# Fitting a minibinder to a Chitinimonas lipoprotein

The surface this minibinder covers on its target, a lipoprotein from Chitinimonas, combines several strands with a long loop. The strands offer hydrophobic and basic side chains, while the loop presents acidic ones and exposed backbone. All structures and binding effects described here are computed, not measured.

Target sequence: MKAAALIMMTLALTLAACGRDGSSYMNAKGAQRPEPVPEEKDADWRLYGQTPEFETKVSWASIGHKDRFGPPEYVYVWVWRKFAKDQEPPKGREYRNEFTRFALDCAKGSMASIAIERQDHEGERVKRSDVPGYQWEFDAVAKQTYMQDFFDQVCKIAREKAAVEGKDG

Starting binder: MLSLEKLYEVAKKLAKERGEKIAKYTIQLEYKGEPPKNVVYFYLDKGLKIKIRPVKDDDGEPLYIVSFLDSKGNLLEKEIYSEEELL

Predicted complex (target, then binder):
């Protein structure tokens, strides 16, 4: 069982062991890293809407089928709600910024909120929470609403990005 | 996990912020798997519904998924709150 036998065992064990040792794709919760909120320089935050209480921006760069562990059939997107004033929860620290990640089932017309991160006015994380995939709750999007408009636009952008990537690929 | 009484207080605050009052609520009898709490639907006097689903995040901490629904049960708005952010 020297170099040649080890190489053959390694190749056979590597095929099976690479499947097993590829555990980064089958990570336990403790080994998984949550999807980060896109940094300003990478996010391409675009204004989507505004009220006196907050503005809403959508990360154009984040729109797509890529998720480290979620199903590739969904479209993922980060949305930034920036409040005009600090929000003061009953417990915990005040925050000014709320980043929500959504999973969109563009085929069925439904969506789920899958992560939230709140930051203070200086951009420091106050709290990050991620919903495990088996607990994602998809609700059908109401017709003739801003939510349908948001949903339709994001799904369209994802299709257009996928078409461009396929031409370049 | 928040009690039903505290979830009612949360929903009352959320309803008031939208200019409505709670008319009634129901508790979903069926759920999948072994959730910590059942989903509660709060029916508001002008037709809005507030659906609150308690879940656990990846760290095992309580989260509350809040869906604002129209009278037909379709999604108008969706929020996630930690327990610290409620009441």
């Amino acid at each position: 069982m020297k170099a040649a036998a080890l190489i053959m065992m390694t190749l056979a064990l590597t095929l099976a062991a690479c499947g097993r040792d590829g555990s980064s794709y089958m990570n336990a919760k403790g080994a998984q890293r949550p999807e980060p909120v896109p940094e300003e320089k990478d996010a391409d935050w675009r204004l989507y809407g505004q009220t006196p209480e907050f503005e809403t921006k959508v990360s154009w760069a984040s729109i797509g089928h890529k998720d480290r562990f979620g199903p590739p059939e969904y479209v993922y997107v980060w949305v930034w709600r920036k409040f005009a004033k600090d929000q003061e929860p009953p417990k915990g620290r005040e925050y000014r910024n709320e980043f929500t990640r959504f999973a969109l089932d563009c085929a069925k017309g439904s969506m789920a909120s899958i992560a939230i991160e709140r930051q203070d006015h200086e951009g420091e994380r106050v709290k990050r929470s991620d919903v495990p995939g088996y607990q994602w709750e998809f609700d059908a999007v109401a017709k003739q609403t801003y939510m349908q408009d948001f949903f339709d636009q994001v799904c369209k952008i994802a299709r257009e990005k996928a078409a461009v990537e396929g031409k370049d690929g | 996990m928040l009690s039903l009484e505290k979830l009612y207080e949360v929903a009352k605050k959320l309803a008031k912020e939208r200019g409505e009052k709670i008319a009634k609520y129901t508790i979903q009898l069926e759920y999948k798997g072994e959730p910590p709490k059942n989903v509660v639907y709060f029916y508001l006097d002008k037709g809005l519904k507030i659906k609150i689903r308690p879940v656990k995040d990846d760290d095992g901490e309580p989260l509350y998924i809040v869906s604002f629904l129209d009278s037909k049960g379709n999604l108008l708005e969706k929020e996630i709150y930690s327990e610290e952010e409620l009441l």

Each candidate is made from the parent sequence, the best design so far, and compared with it. Residues belong to the binder unless marked as the target's.

## Strand 5 and its surroundings

K78Q+E85D changes two salt-bridging residues. K78, on strand 5, pairs with target D139, hydrogen-bonds to the backbone of target E137 and rests against target A112 and S113. E85, in the following loop, pairs with target R118. One would expect this variant to bind more tightly, and it becomes the parent sequence. Q78 hydrogen-bonds to target S113 and D139, while D85 keeps the salt bridge. Glutamine's ability to both donate and accept hydrogen bonds may help, though neither substitution is tested alone.

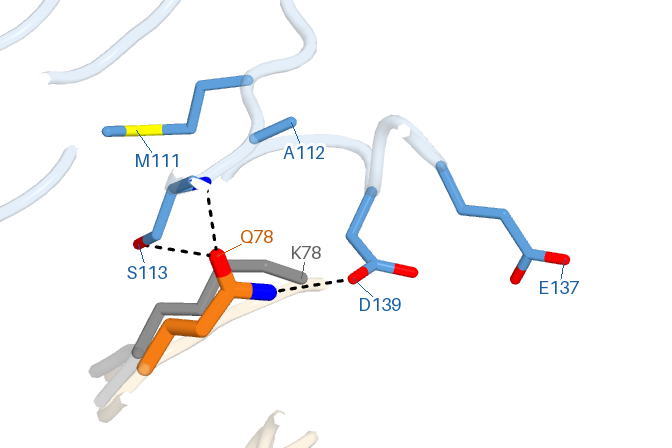
K78Q beside target S113, E137 and D139, with the old side chain gray, the new one orange and target residues blue. Dashes in these pictures mark polar contacts in a single prediction; only those that persist from model to model count as bonds in the text.

In K46P+K56E+L75E+I80V, only the loop residue K46 starts without a stable contact. K56, on strand 3, bonds through its backbone to target Q135. On strand 5, L75 touches target M111 and D139 and pairs backbones with target A140 and A142, while I80 lies against target S113, A115 and I116. Predicted affinity falls sharply. No reliable binding mode emerges, so contacts cannot identify the cause.

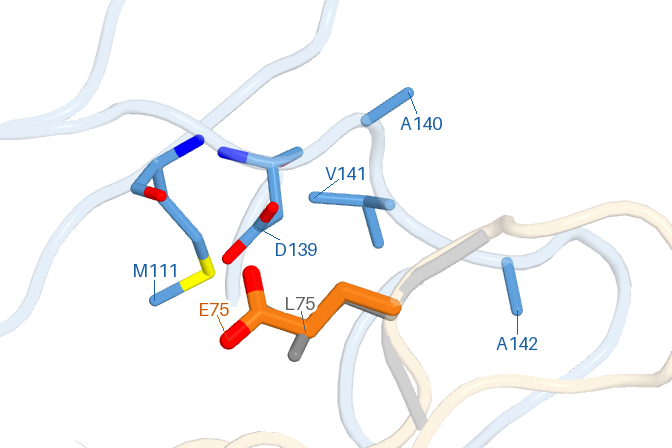
L75E laid onto the parent's pose, near target M111, D139 and A142.

K56E+L75E+I80V+D85E repeats three of those substitutions and lengthens the partner of target R118. It shows much poorer modelled binding, again without a trustworthy pose. Proline is therefore unnecessary for such a loss, and suspicion falls on the shared trio.

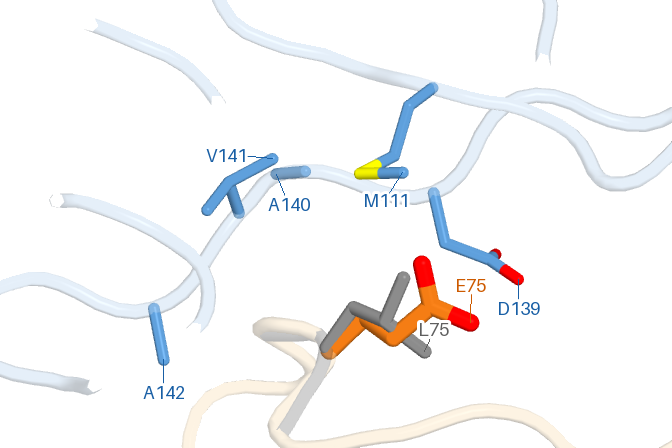
L75E with target M111 and D139 through A142.

L76Q+D85G replaces a strand 5 leucine touching target A142 and the aspartate paired with target R118. This mutant is predicted to bind less avidly. Q76 only grazes the target, G85 makes no lasting contact, and I80 loses target A115. Lost packing, the lost salt bridge or both could be responsible.

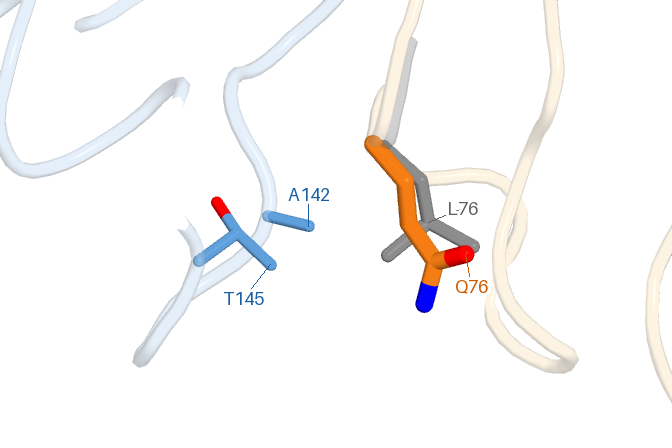
L76Q beside target A142 and T145.

## Along the target's long loop

E34D shortens a loop residue that brushes target Y134. One would expect about the same affinity, and the parent sequence stays. D34 hydrogen-bonds to target Y134 and, through its backbone, to target Q135, so extra bonds need not bring a benefit.

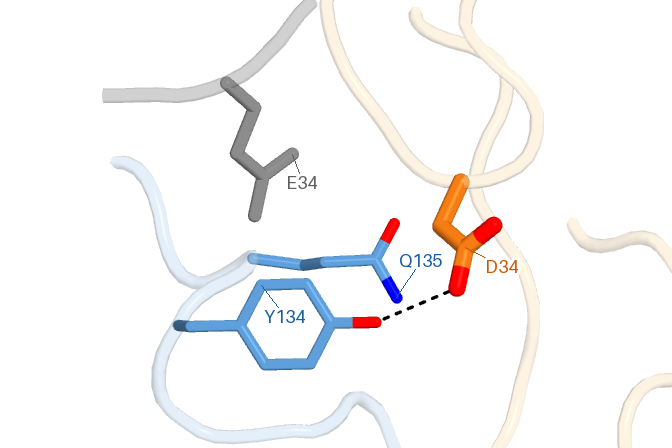
E34D near target Y134 and Q135, with the old binder laid onto the new pose.

L75A trims the side chain lying against target M111 and D139. Computed affinity is roughly maintained, and the substitution is not kept. A75 loses target M111 but preserves the backbone bonds to target A140 and A142, suggesting that leucine's bulk is dispensable.

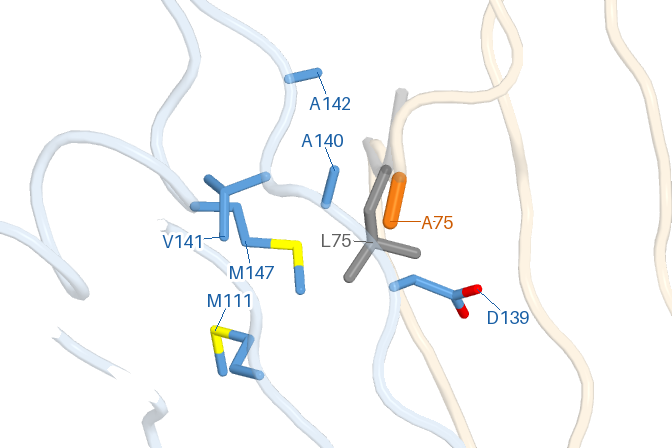
L75A among target M111, D139, A140 and A142.

I65L+L76Y+Y81Q+E84R spans strand 4, strand 5 and the terminal loop. I65 touches target V131, L76 meets target A142, Y81 skims target R118, and E84 leans on target K91. The variant shows far poorer predicted binding and cannot be placed confidently. Arginine near the target's basic residues may be unfavorable, but its effect is not isolated.

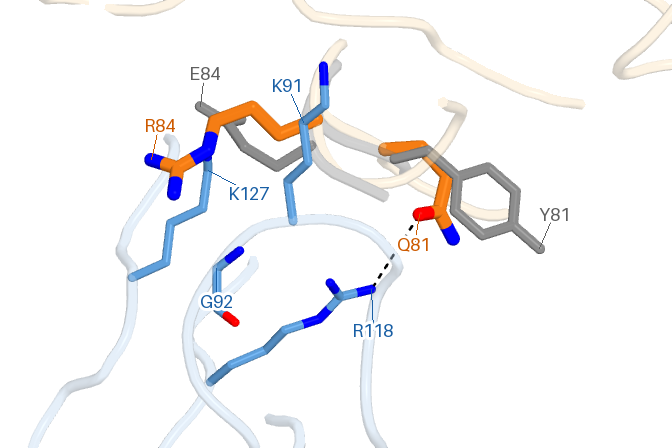
E84R and Y81Q near target K91, R118 and K127.

E34I puts a hydrophobic side chain where glutamate brushes target Y134. The mutant is expected to bind much more avidly and becomes the parent sequence. I34 has no persistent target contact, and the only new feature is E30 approaching the like-charged target E137. The contacts do not explain this gain, although a change in the binder loop's preferred shape is conceivable.

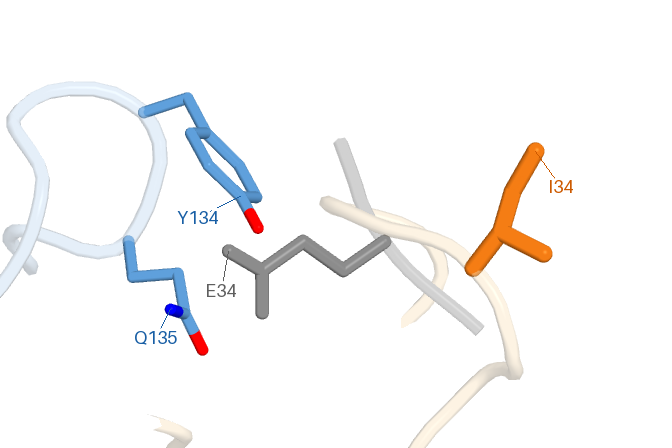
E34I with target Y134 and Q135.

I27G+L75E+L76V+E77K alters I27, on strand 1 without stable target contact, and three strand 5 neighbors. L75 meets target M111 and D139, L76 touches target A142, and E77 grazes target M147. One would expect weaker binding. E75 keeps its backbone bonds but puts negative charge beside target D139, which loses its bond to Q78. Since alanine is tolerated at 75, repulsion is more plausible there than lost bulk, though glycine may also destabilize strand 1.

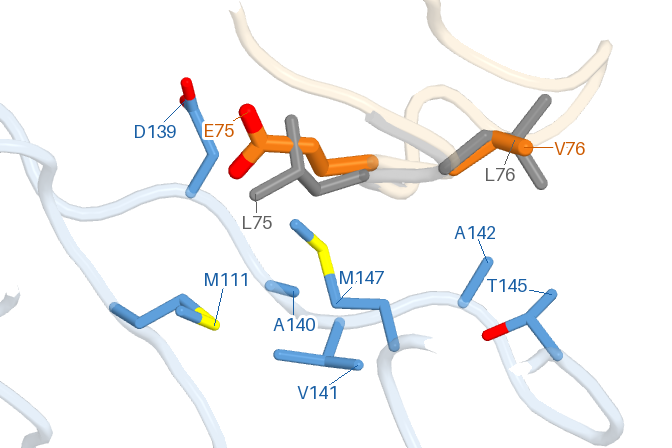
L75E and L76V near target M111, D139, A142 and M147.

## Strands 3 to 5 and the adjoining loops

R53N+L63Q changes strands 3 and 4. R53 forms a salt bridge with target E137 and bonds to the backbone of target Q135, while L63 rests on target S129. Predicted affinity decreases. N53 hydrogen-bonds to target E137 and Q63 to target S129, but these neutral links may not make up for arginine's charge and reach.

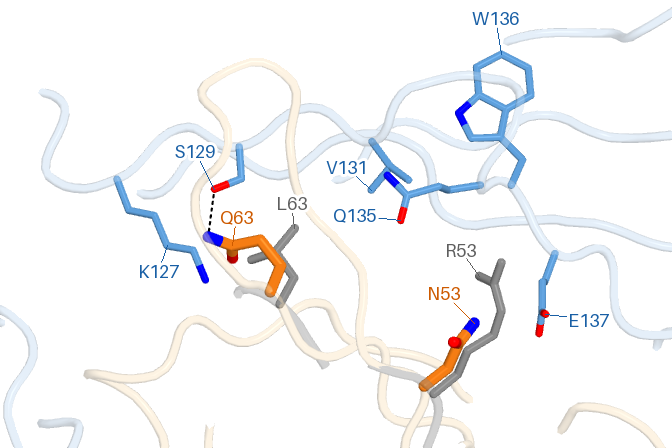
R53N and L63Q with target S129, Q135 and E137.

E17R+R53E reverses two charges, at the helix 1 residue touching target I7 and at the partner of target E137. The variant shows poorer computed binding. R17 has no settled contact, and E53 sets an acid against target E137. Both candidates that remove R53 suggest its salt bridge matters, although neither changes it alone.

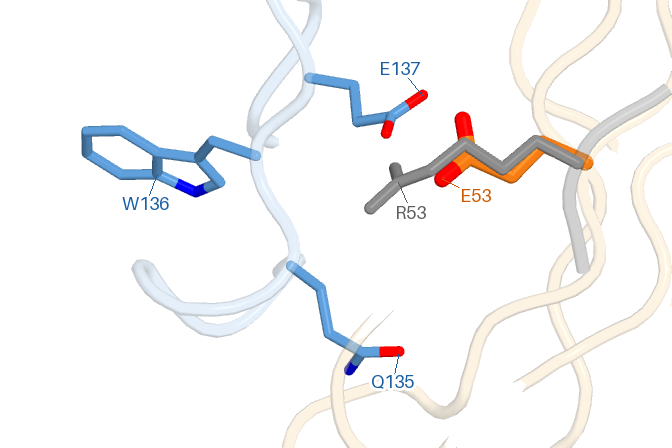
R53E beside target Q135, W136 and E137.

N74K replaces a strand 5 asparagine lying against target A140 and A142. By prediction, the mutant should bind much as the parent sequence does, and it is not adopted. K74 touches the same alanines, so the site seems to accommodate a longer, charged side chain.

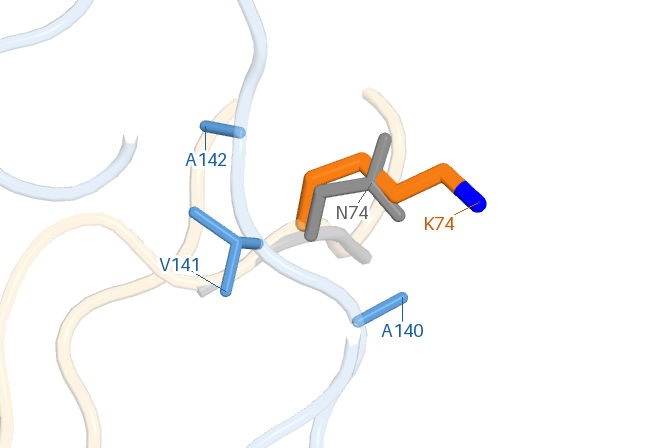
N74K beside target A140, V141 and A142.

G33I+K56V+D58S+E77S involves two glancing contacts, loop residue G33 with target Y134 and E77 with target M147. It also involves two backbone bonds, K56 to target Q135 and loop residue D58 to target D130. One would expect tighter binding, and all four substitutions enter the parent sequence. Both backbone bonds survive, while I33 and S77 remain peripheral. S58 adds a bond to the backbone of target D130 and removes an acid from its vicinity, a plausible but unisolated source of the gain.

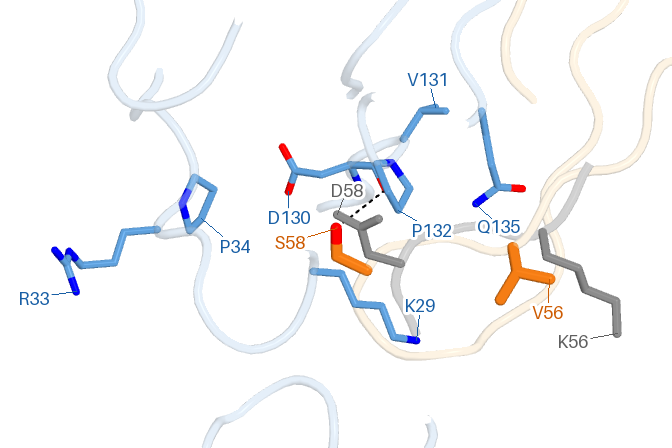
D58S and K56V near target K29, D130 and Q135.

D57R+E61D+N74V+I80V spans three strands. D57 lightly contacts target S129, D130 and P132, and E61 has no regular partner. N74 meets target A140 and A142, and I80 covers target S113, A115 and I116. Modelled affinity drops steeply. The binder shifts, R57 settles on target P132, V80 trades target A115 for target V131, and S58 loses its bonds to target D130. Either valine might disturb the fit, but the four effects cannot be separated.

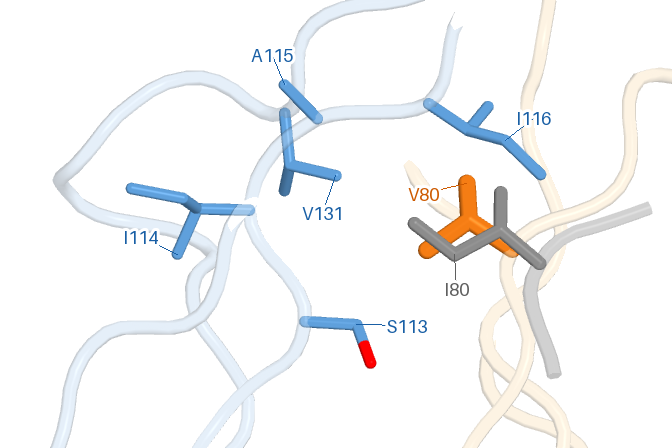
I80V among target S113, A115, I116 and V131.

K51Y replaces the strand 3 lysine that pairs with both target E137 and D139. The variant shows poorer predicted binding. Y51 contacts and hydrogen-bonds to target E137, but a neutral ring probably complements two carboxylates less well than a positive charge does.

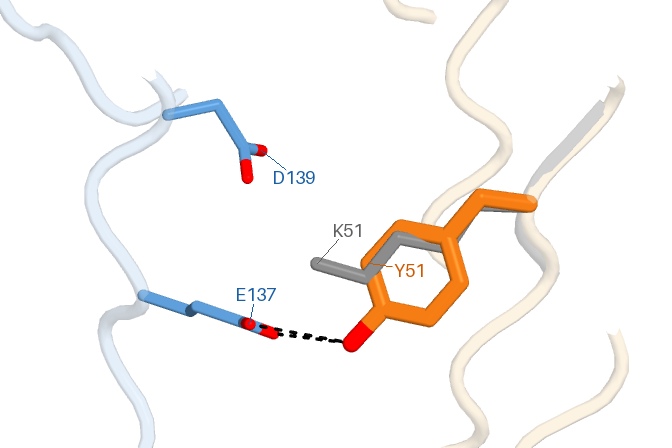
K51Y facing target E137 and D139.

## Around the two ends of strand 5

D85L exchanges the acid paired with target R118 for a hydrophobic residue. The mutant is expected to bind about as well as the parent sequence, which is retained. L85 lies against target R118, so packing may compensate for the salt bridge in a way glycine cannot.

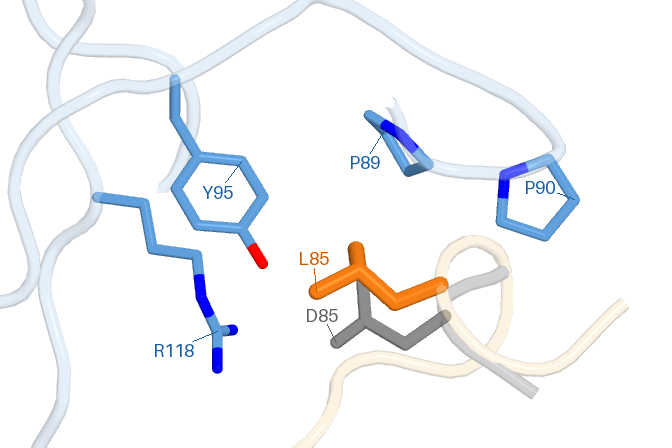
D85L near target P89, P90, Y95 and R118.

N74I introduces a beta-branched side chain where asparagine touches target A140 and A142. One would expect much weaker binding. I74 adds contact with target V141, while L75 loses target M111, a loss that L75A tolerates. Branching may instead strain the neighboring backbone pairing. That inference fits both the neutral result for lysine and the large predicted loss in the candidate containing N74V.

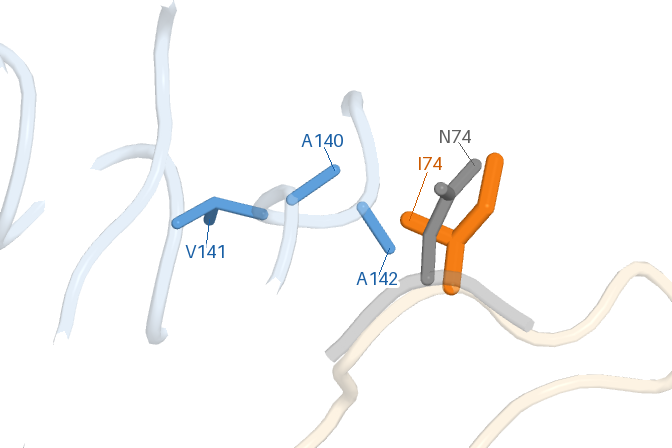
N74I beside target A140, V141 and A142.

## The interface as a whole

The best design carries G33I+E34I+K56V+D58S+E77S+K78Q+E85D. Its interface is confidently modelled, and it is predicted to bind far better than the starting binder.

Final sequence: MLSLEKLYEVAKKLAKERGEKIAKYTIQLEYKIIPPKNVVYFYLDKGLKIKIRPVVDSDGEPLYIVSFLDSKGNLLSQEIYSEEDLL

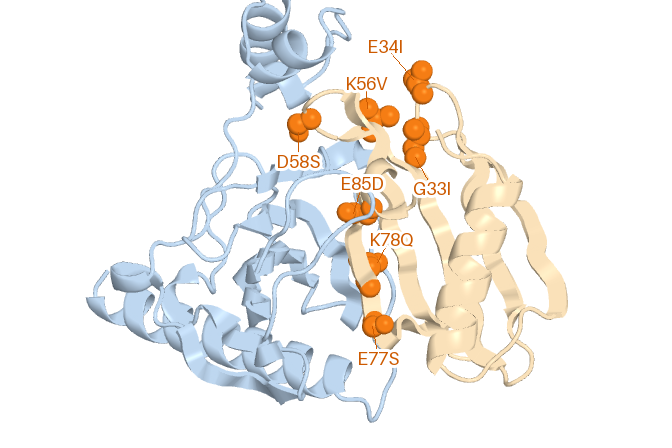
The final complex, with the target pale blue, the binder pale orange and side chains that differ from the start as orange spheres.

The predictions favor positive side chains at binder positions 51 and 53, facing the acidic patch of target E137 and D139. Backbone bonds from 56, 58 and 75 appear to anchor the interface. Glutamine at 78 and serine at 58 supply neutral hydrogen bonds, and isoleucine at 80 covers target A115 and I116, though evidence for these three comes from combined substitutions. Isoleucine at 34 gives the clearest single predicted gain, despite lacking a stable contact.

Position 85 accepts an acid or leucine against target R118, position 75 accepts leucine or alanine, and position 74 accepts asparagine or lysine. The predictions argue against beta-branching at 74 and against losing the charge at 51. More tentatively, they disfavor acids at 53 or 75, valine at 80 and glycine at 85.